The target was a bacterial RidA family protein.

Target sequence: MNIERFHQNKNMSKYVIHDKTVYMSGQVAMDPSGSFEEQLHQILNQIDVQFQEIGIDRSHILRAMIWIDDYQKWPALNEIWNAWIPADNKPARSCVESKLAFPQYQVEVEITAAL

Starting nanobody, numbered sequentially along its chain: QVQLVESGGGLVQPGGSLRLSCAASGFPEGEYGLYAMGWFRQAPGQGLEAVAAIDNDGFLTYYADSVKGRFTISRDNSKNTLYLQMNSLRAEDTAVYYCAATDIDFTPDSSIYQYWGQGTLVTVSS

Backbone model:
């Protein structure tokens, strides 16, 4: 089985495809200077851009792992997430409170999807 | 030793165009393409401002709101070069422009960039 690695930098690939499954790197906002909501909207748009390149859509999401920096932001997460995810194709989802790799980041989303 | 050298600055009238280049040297063969790159600027008496950033292979880009639609960042990894095409220039674009490199995921946060050029002056004036 071939492992295909896309957009590799020194440390990682943006996504990896193996056996019809897409493993995406955790996404953080390209511009983390704004609010939680602004960061999350950027992340979801970044995922959509990668889905367009791959040729899949949000209905292909199998699992989402979400880290937020403050559990009190969970209602804002759910409002934006539920507007973005297809109503009939909700993935398996975990959400946890955690410090992120840099203090300016408020949310990170990791997606696993099917081709 | 990694070095970044900007060129292409100069004096231009409002509404004009300039193309900045950043030549990278000192990277082992192929390693320039592992780095994300950014353009930053500093006007006299001002702090450093992020202008644009580009992923290591050009897949993702960032632009400051003040330059969206007017500036285009690009790179040529075969030539170890970064570019900034600046169109529709305005007086407020007057600044020293710096190119910078990071091996972390790209961001407008200047604090994560490891290598910096010396800067090239852009003056937009009648």
């Amino acid at each position: 089985m071939n492992i295909e690695r896309f957009h590799q930098n020194k440390n990682m690939s943006k996504y990896v495809i193996h056996d019809k499954t897409v493993y995406m790197s955790g996404q953080v906002a390209m511009d983390p200077s704004g609010s939680f909501e602004e960061q999350l909207h950027q992340i979801l748009n970044q995922i959509d851009v990668q889905f367009q390149e791959i040729g899949i859509d949000r209905s292909h999401i199998l699992r989402a792992m979400i880290w937020i920096d403050d559990y009190q932001k969970w209602p804002a997460l759910n409002e934006i997430w539920n507007a973005w995810i297809p109503a009939d194709n909700k993935p398996a989802r975990s959400c946890v409170e955690s410090k992120l790799a840099f203090p300016q980041y408020q949310v990170e989303v990791e997606i696993t999807a099917a081709l | 030793q990694v070095q970044l050298v900007e060129s292409g600055g100069g004096l231009v009238q409002p509404g004009g165009s300039l193309r900045l280049s950043c030549a990278a040297s000192g990277f082992p063969e192929g390693e320039y393409g592992l780095y994300a790159m950014g353009w930053f600027r500093q006007a006299p008496g001002q702090g450093l401002e992020a202008v644009a950033a580009i992923d290591n292979d050009g897949f993702l880009t960032y632009y400051a709101d003040s330059v969206k639609g007017r500036f285009t960042i690009s790179r040529d990894n075969s030539k170890n070069t970064l570019y900034l095409q600046m169109n529709s220039l305005r007086a407020e674009d007057t600044a020293v422009y710096y190119c910078a490199a990071t091996d972390i995921d790209f961001t407008p946060d200047s604090s994560i960039y490891q290598y910096w050029g010396q800067g090239t002056l852009v003056t937009v004036s009648s």

Every structure and effect described here was predicted by computer, not measured.

The first variant combined two binder replacements, D57→N in CDR2 and I104→L in CDR3. D57 had rested against target H7 and hydrogen-bonded to it, while I104 had touched target F102. As modelled, the pair was a large loss for binding. No reliable bound arrangement emerged, and neither replacement could be blamed alone. The starting design remained the baseline, the best design so far.

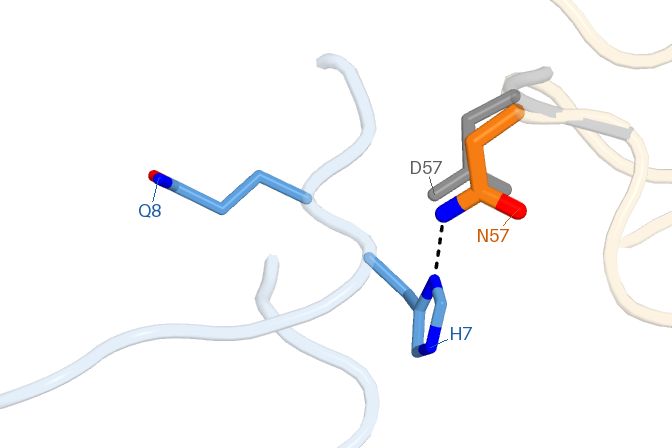
D57→N near target H7 and Q8, with the old side chain in gray, the new one in orange and target residues in blue. Each close-up shows one of several predicted models, with close polar atoms joined by dashes; some don't hold up in repeat predictions, and the text doesn't count them.

L60→M changed a CDR2 leucine that lay against target K14 and M30. With this replacement, binding was expected to be better, and the variant became the baseline. M60 gave up K14 but kept M30 and reached Q46, V49 and Q50 on a target helix. Its longer, flexible side chain probably spanned a gap that leucine could not.

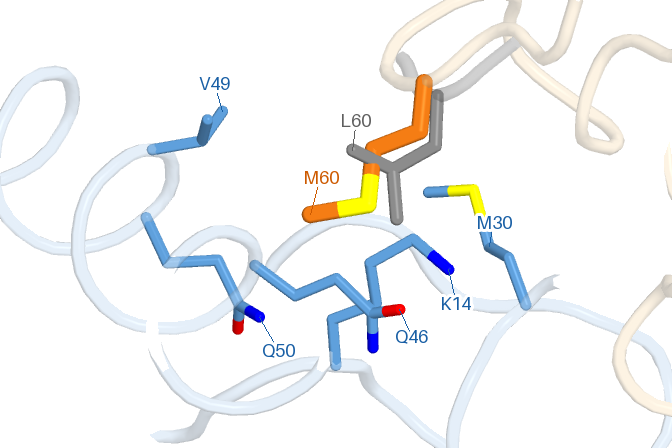
L60→M with target K14, M30, Q46, V49 and Q50.

F59→L replaced the neighbouring CDR2 ring, which sat among target H7, K14, Q50 and E53. When it was tried, predicted binding dropped sharply. The binder could no longer be placed with confidence. Leucine is also hydrophobic, so the site seemed to need the size or flat face of the ring as well.

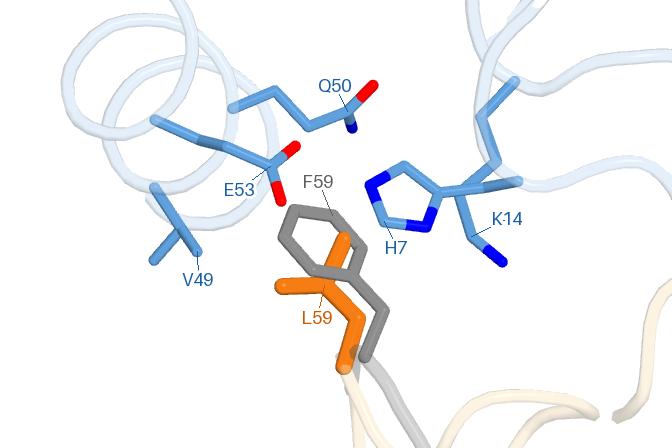
F59→L with target H7, K14, V49, Q50 and E53.

T107→L altered a CDR3 residue that only grazed target M30, P32 and Y105. It left modelled binding essentially unchanged and was not kept. L107 settled against target P32, F102 and Y105, but binder M60, I104 and P108 lost their respective contacts with target V49, F102 and M30. The gains and losses may have cancelled.

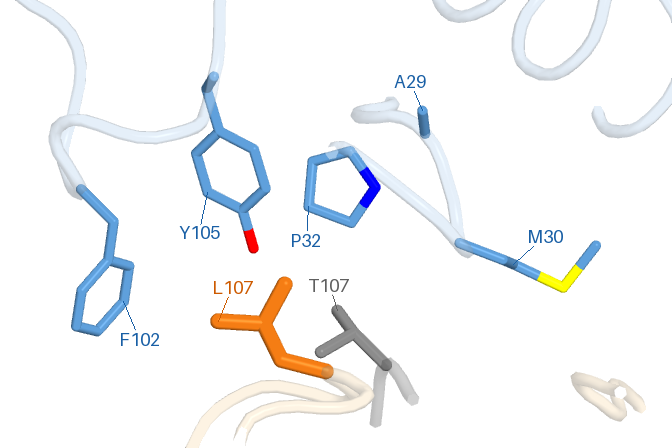
T107→L with target A29, M30, P32, F102 and Y105.

D109→S exchanged a CDR3 aspartate that hydrogen-bonded to target Q104. By the prediction, this was close to a non-event for binding, and D109 stayed. Serine made the same bond, although binder M60 slipped off target V49. Since glutamine is neutral, a hydroxyl could plausibly serve as well as a charged partner.

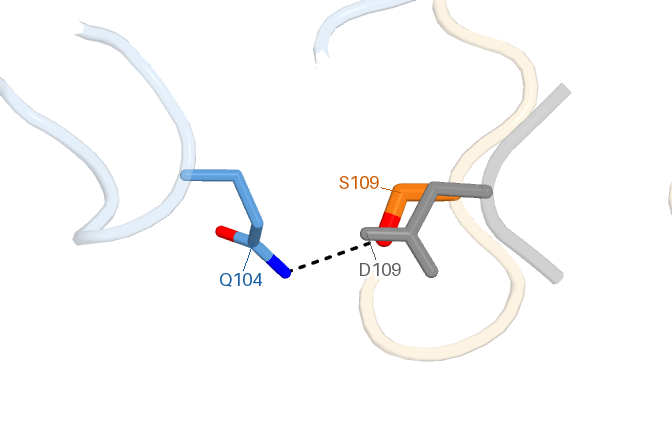
D109→S beside target Q104.

N56→L changed a CDR2 asparagine that hydrogen-bonded to the backbone of target Q8 and leaned on target N9. With leucine there, binding was expected to be far poorer. The prediction gave no dependable complex to inspect. Leucine is similar in size but its side chain cannot hydrogen-bond, so losing the link to the backbone was a likely cause.

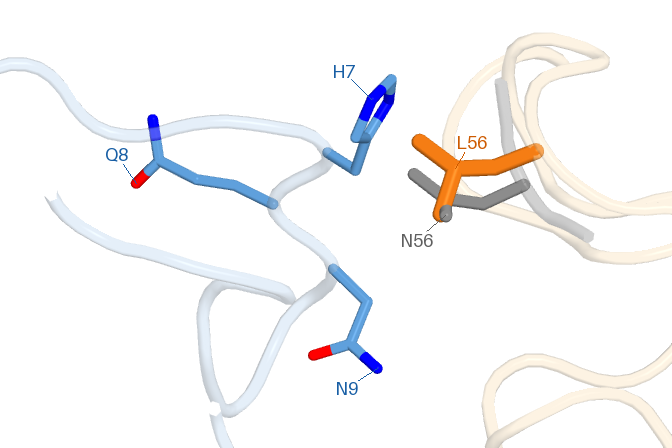
N56→L with target H7, Q8 and N9.

D57→N and I104→L were then made on the M60 baseline, where the old residues still met target H7 and F102, respectively. Computed binding fell steeply, again without a trustworthy placement. M60 evidently did not offset the pair, whose cost could have come from the lost charge, the shifted side-chain branch or both.

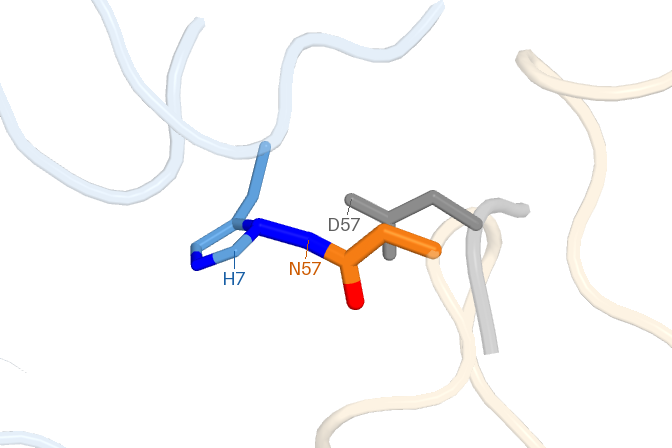
D57→N beside target H7.

M60→W replaced the methionine that touched target M30, Q46, V49 and Q50. It strengthened predicted binding, and W60 entered the baseline. Tryptophan kept all those partners and recovered target K14. Its broad ring apparently covered both the patch that leucine had reached and the helix that methionine had reached.

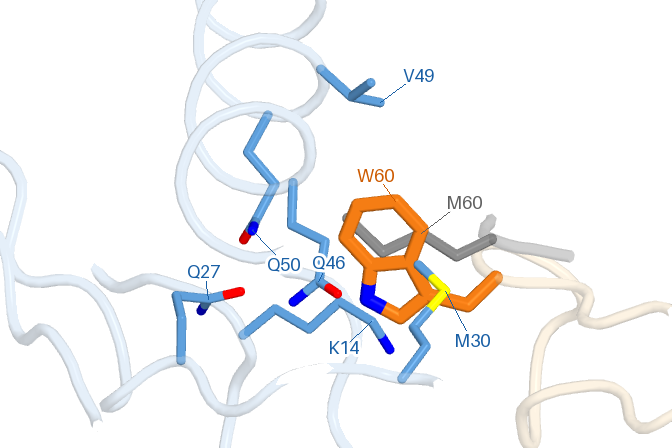
M60→W with target K14, Q27, M30, Q46, V49 and Q50.

F59→N put a small amide in place of the ring that contacted target H7, K14, Q50 and E53. In the model, this was a heavy loss for binding. No convincing bound position was found. With both leucine and asparagine faring badly, the ring itself looked important, perhaps as a surface for histidine and the carbon stretches of the other side chains.

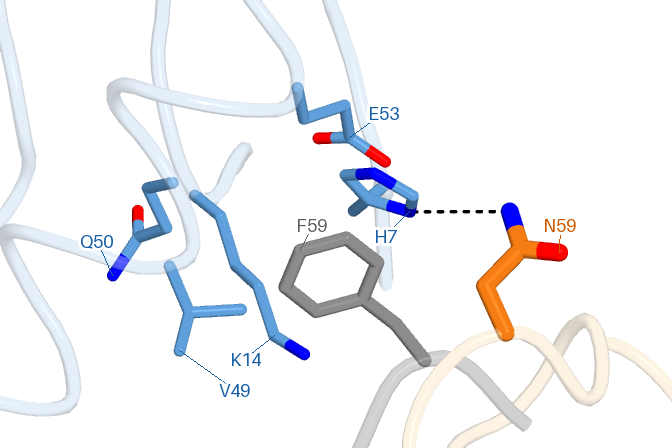
F59→N with target H7, K14, V49, Q50 and E53.

T61→M lengthened a CDR2 residue that had no consistent contact with the target. With it, binding was expected to be comparable, and the baseline kept T61. Methionine merely brushed target M30, suggesting that this position lay too far toward the edge of the interface to contribute much.

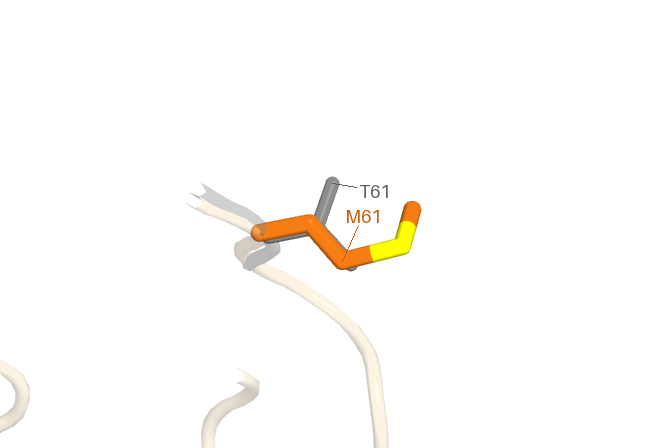
T61→M, with no target residue near enough to be drawn.

P108→A and I112→L came together in CDR3. In the baseline, P108 had only lightly touched target M30 and D31, and I112 had rested on target F102. When the pair was tried, predicted binding rose greatly, and both were carried forward. A108 formed a backbone-to-backbone hydrogen bond with M30 and lay against D31, while L112 retained F102. Nearby, binder D109 gained contact with target P32, and binder S111 hydrogen-bonded to target Q104. Alanine has the backbone NH that proline lacks, which may have let the loop seat more closely, but neither replacement was tested alone.

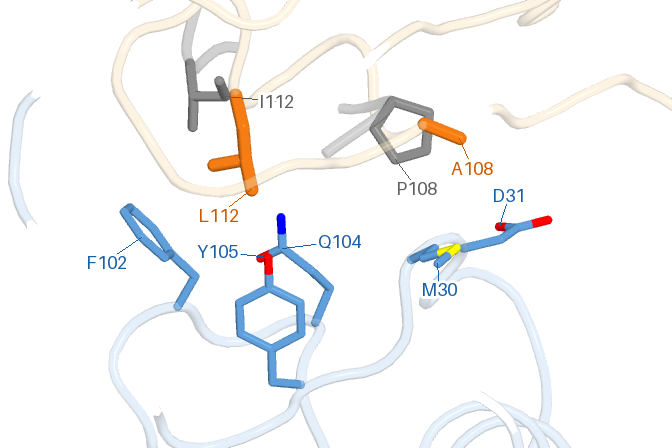
P108→A and I112→L with target M30, D31, F102, Q104 and Y105.

W60→L returned leucine to the position where tryptophan spanned target K14, M30, Q46, V49 and Q50. It weakened modelled binding, so W60 stayed. Leucine held only K14 and M30. Binder Y62 gained packing and a hydrogen bond with target D31, while binder S111 lost its bond to target Q104. The result supported the idea that position 60 benefited from reaching the helix.

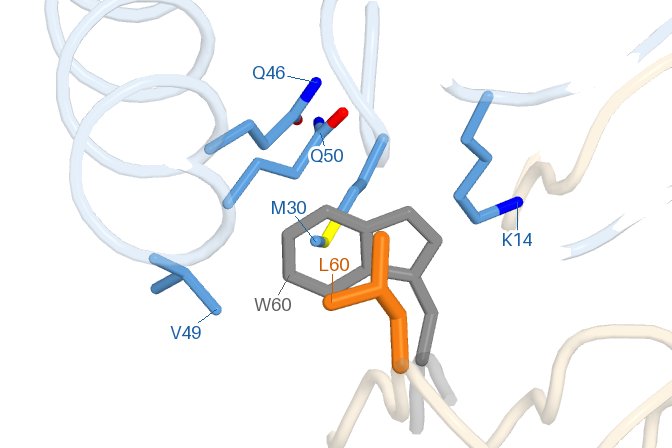
W60→L with target K14, M30, Q46, V49 and Q50.

F59→Y was paired with A108→E. F59 had contacted target H7, K14, Q50 and E53, and A108 had bonded to the target M30 backbone and touched target D31. As computed, the pair was a loss for binding. Both new residues preserved those contacts, but E108 brought its negative charge close to that of D31. Target K10 also switched its salt bridge from binder D103 to binder E31. Charge repulsion was a plausible cause, though the tyrosine's share was unknown.

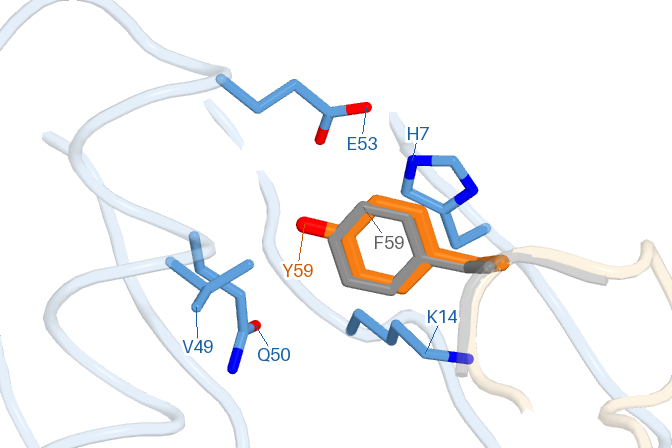
F59→Y with target H7, K14, V49, Q50 and E53.

W60→H and A108→K changed the ring that bridged target K14, M30 and the helix, along with the alanine beside target M30 and D31. With both made, binding was expected to be much poorer. K108 kept the backbone bond and formed a salt bridge with D31, but H60 left tryptophan's patch to touch target H7 and hydrogen-bond to target E53. Among other shifts, binder Y35 lost its bond to target K10, and binder F59 lost target K14 and Q50. The disturbed packing may have outweighed the new polar contacts, although the two effects could not be separated.

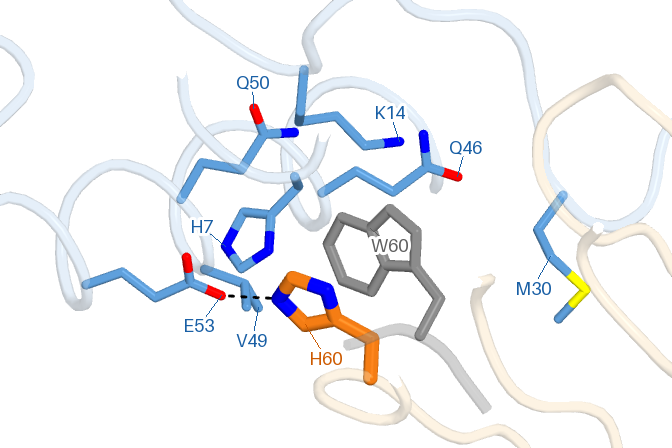
W60→H with target H7, K14, M30, Q46, V49, Q50 and E53.

N56→L and F59→Y altered the asparagine at target Q8 and N9 and the ring among target H7, K14, Q50 and E53. When they were tried together, modelled binding dropped a long way. L56 still touched N9 but lacked the bond to the Q8 backbone, and Y59 retained only H7 and E53. N56→L had already been very costly alone on an earlier baseline, so it may have accounted for much of this result.

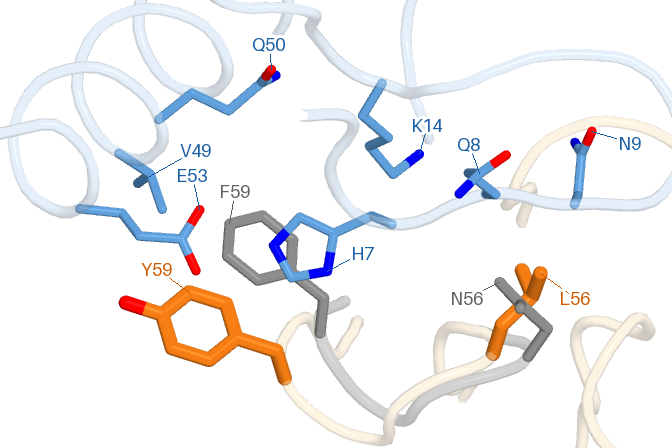
N56→L and F59→Y with target H7, Q8, N9, K14, V49, Q50 and E53.

F106→Y added a hydroxyl to a CDR3 ring that lay on target M30. It greatly weakened predicted binding. Y106 still met M30, and binder D105 gained a salt bridge with target K14, but binder F59 lost target K14 and Q50, and binder W60 lost M30. Making room for the polar group may have displaced the neighbouring rings.

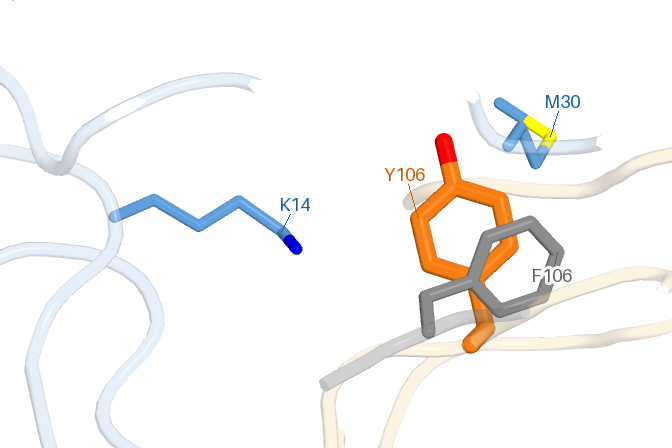
F106→Y with target K14 and M30.

The best design overall carried L60→W, P108→A and I112→L. Its interface was modelled with confidence, and it was predicted to bind far better than the start.

Final sequence: QVQLVESGGGLVQPGGSLRLSCAASGFPEGEYGLYAMGWFRQAPGQGLEAVAAIDNDGFWTYYADSVKGRFTISRDNSKNTLYLQMNSLRAEDTAVYYCAATDIDFTADSSLYQYWGQGTLVTVSS

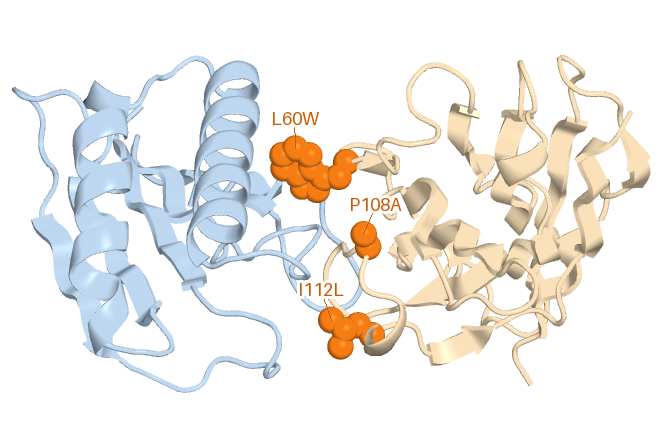
The whole final complex, with the target in pale blue, the binder in pale orange and side chains that differ from the start as orange spheres.

The predictions favored a binder with three aromatic side chains at the interface: F59 against target H7, K14, Q50 and E53, W60 reaching from target K14 and M30 to the helix, and F106 on target M30. At position 60, tryptophan was preferred to methionine, and both to leucine. The target loop from H7 to N11 was met by polar binder residues, with the clearest evidence for N56. Binder Y35 and D103 held target K10, and binder D55 paired with target K14, though these were never varied. In CDR3, the predictions favored A108 together with L112, giving a backbone bond to target M30 and hydrophobic contact with target F102. Binder positions 61, 107 and 109 each tolerated the one replacement tried.

The changes to avoid, on these predictions, were leucine at 56, smaller non-aromatic residues at 59 and tyrosine at 106. D57→N, I104→L, F59→Y, W60→H and either charge at 108 also appeared in poorer variants, but only in pairs, so the case against each alone remained uncertain.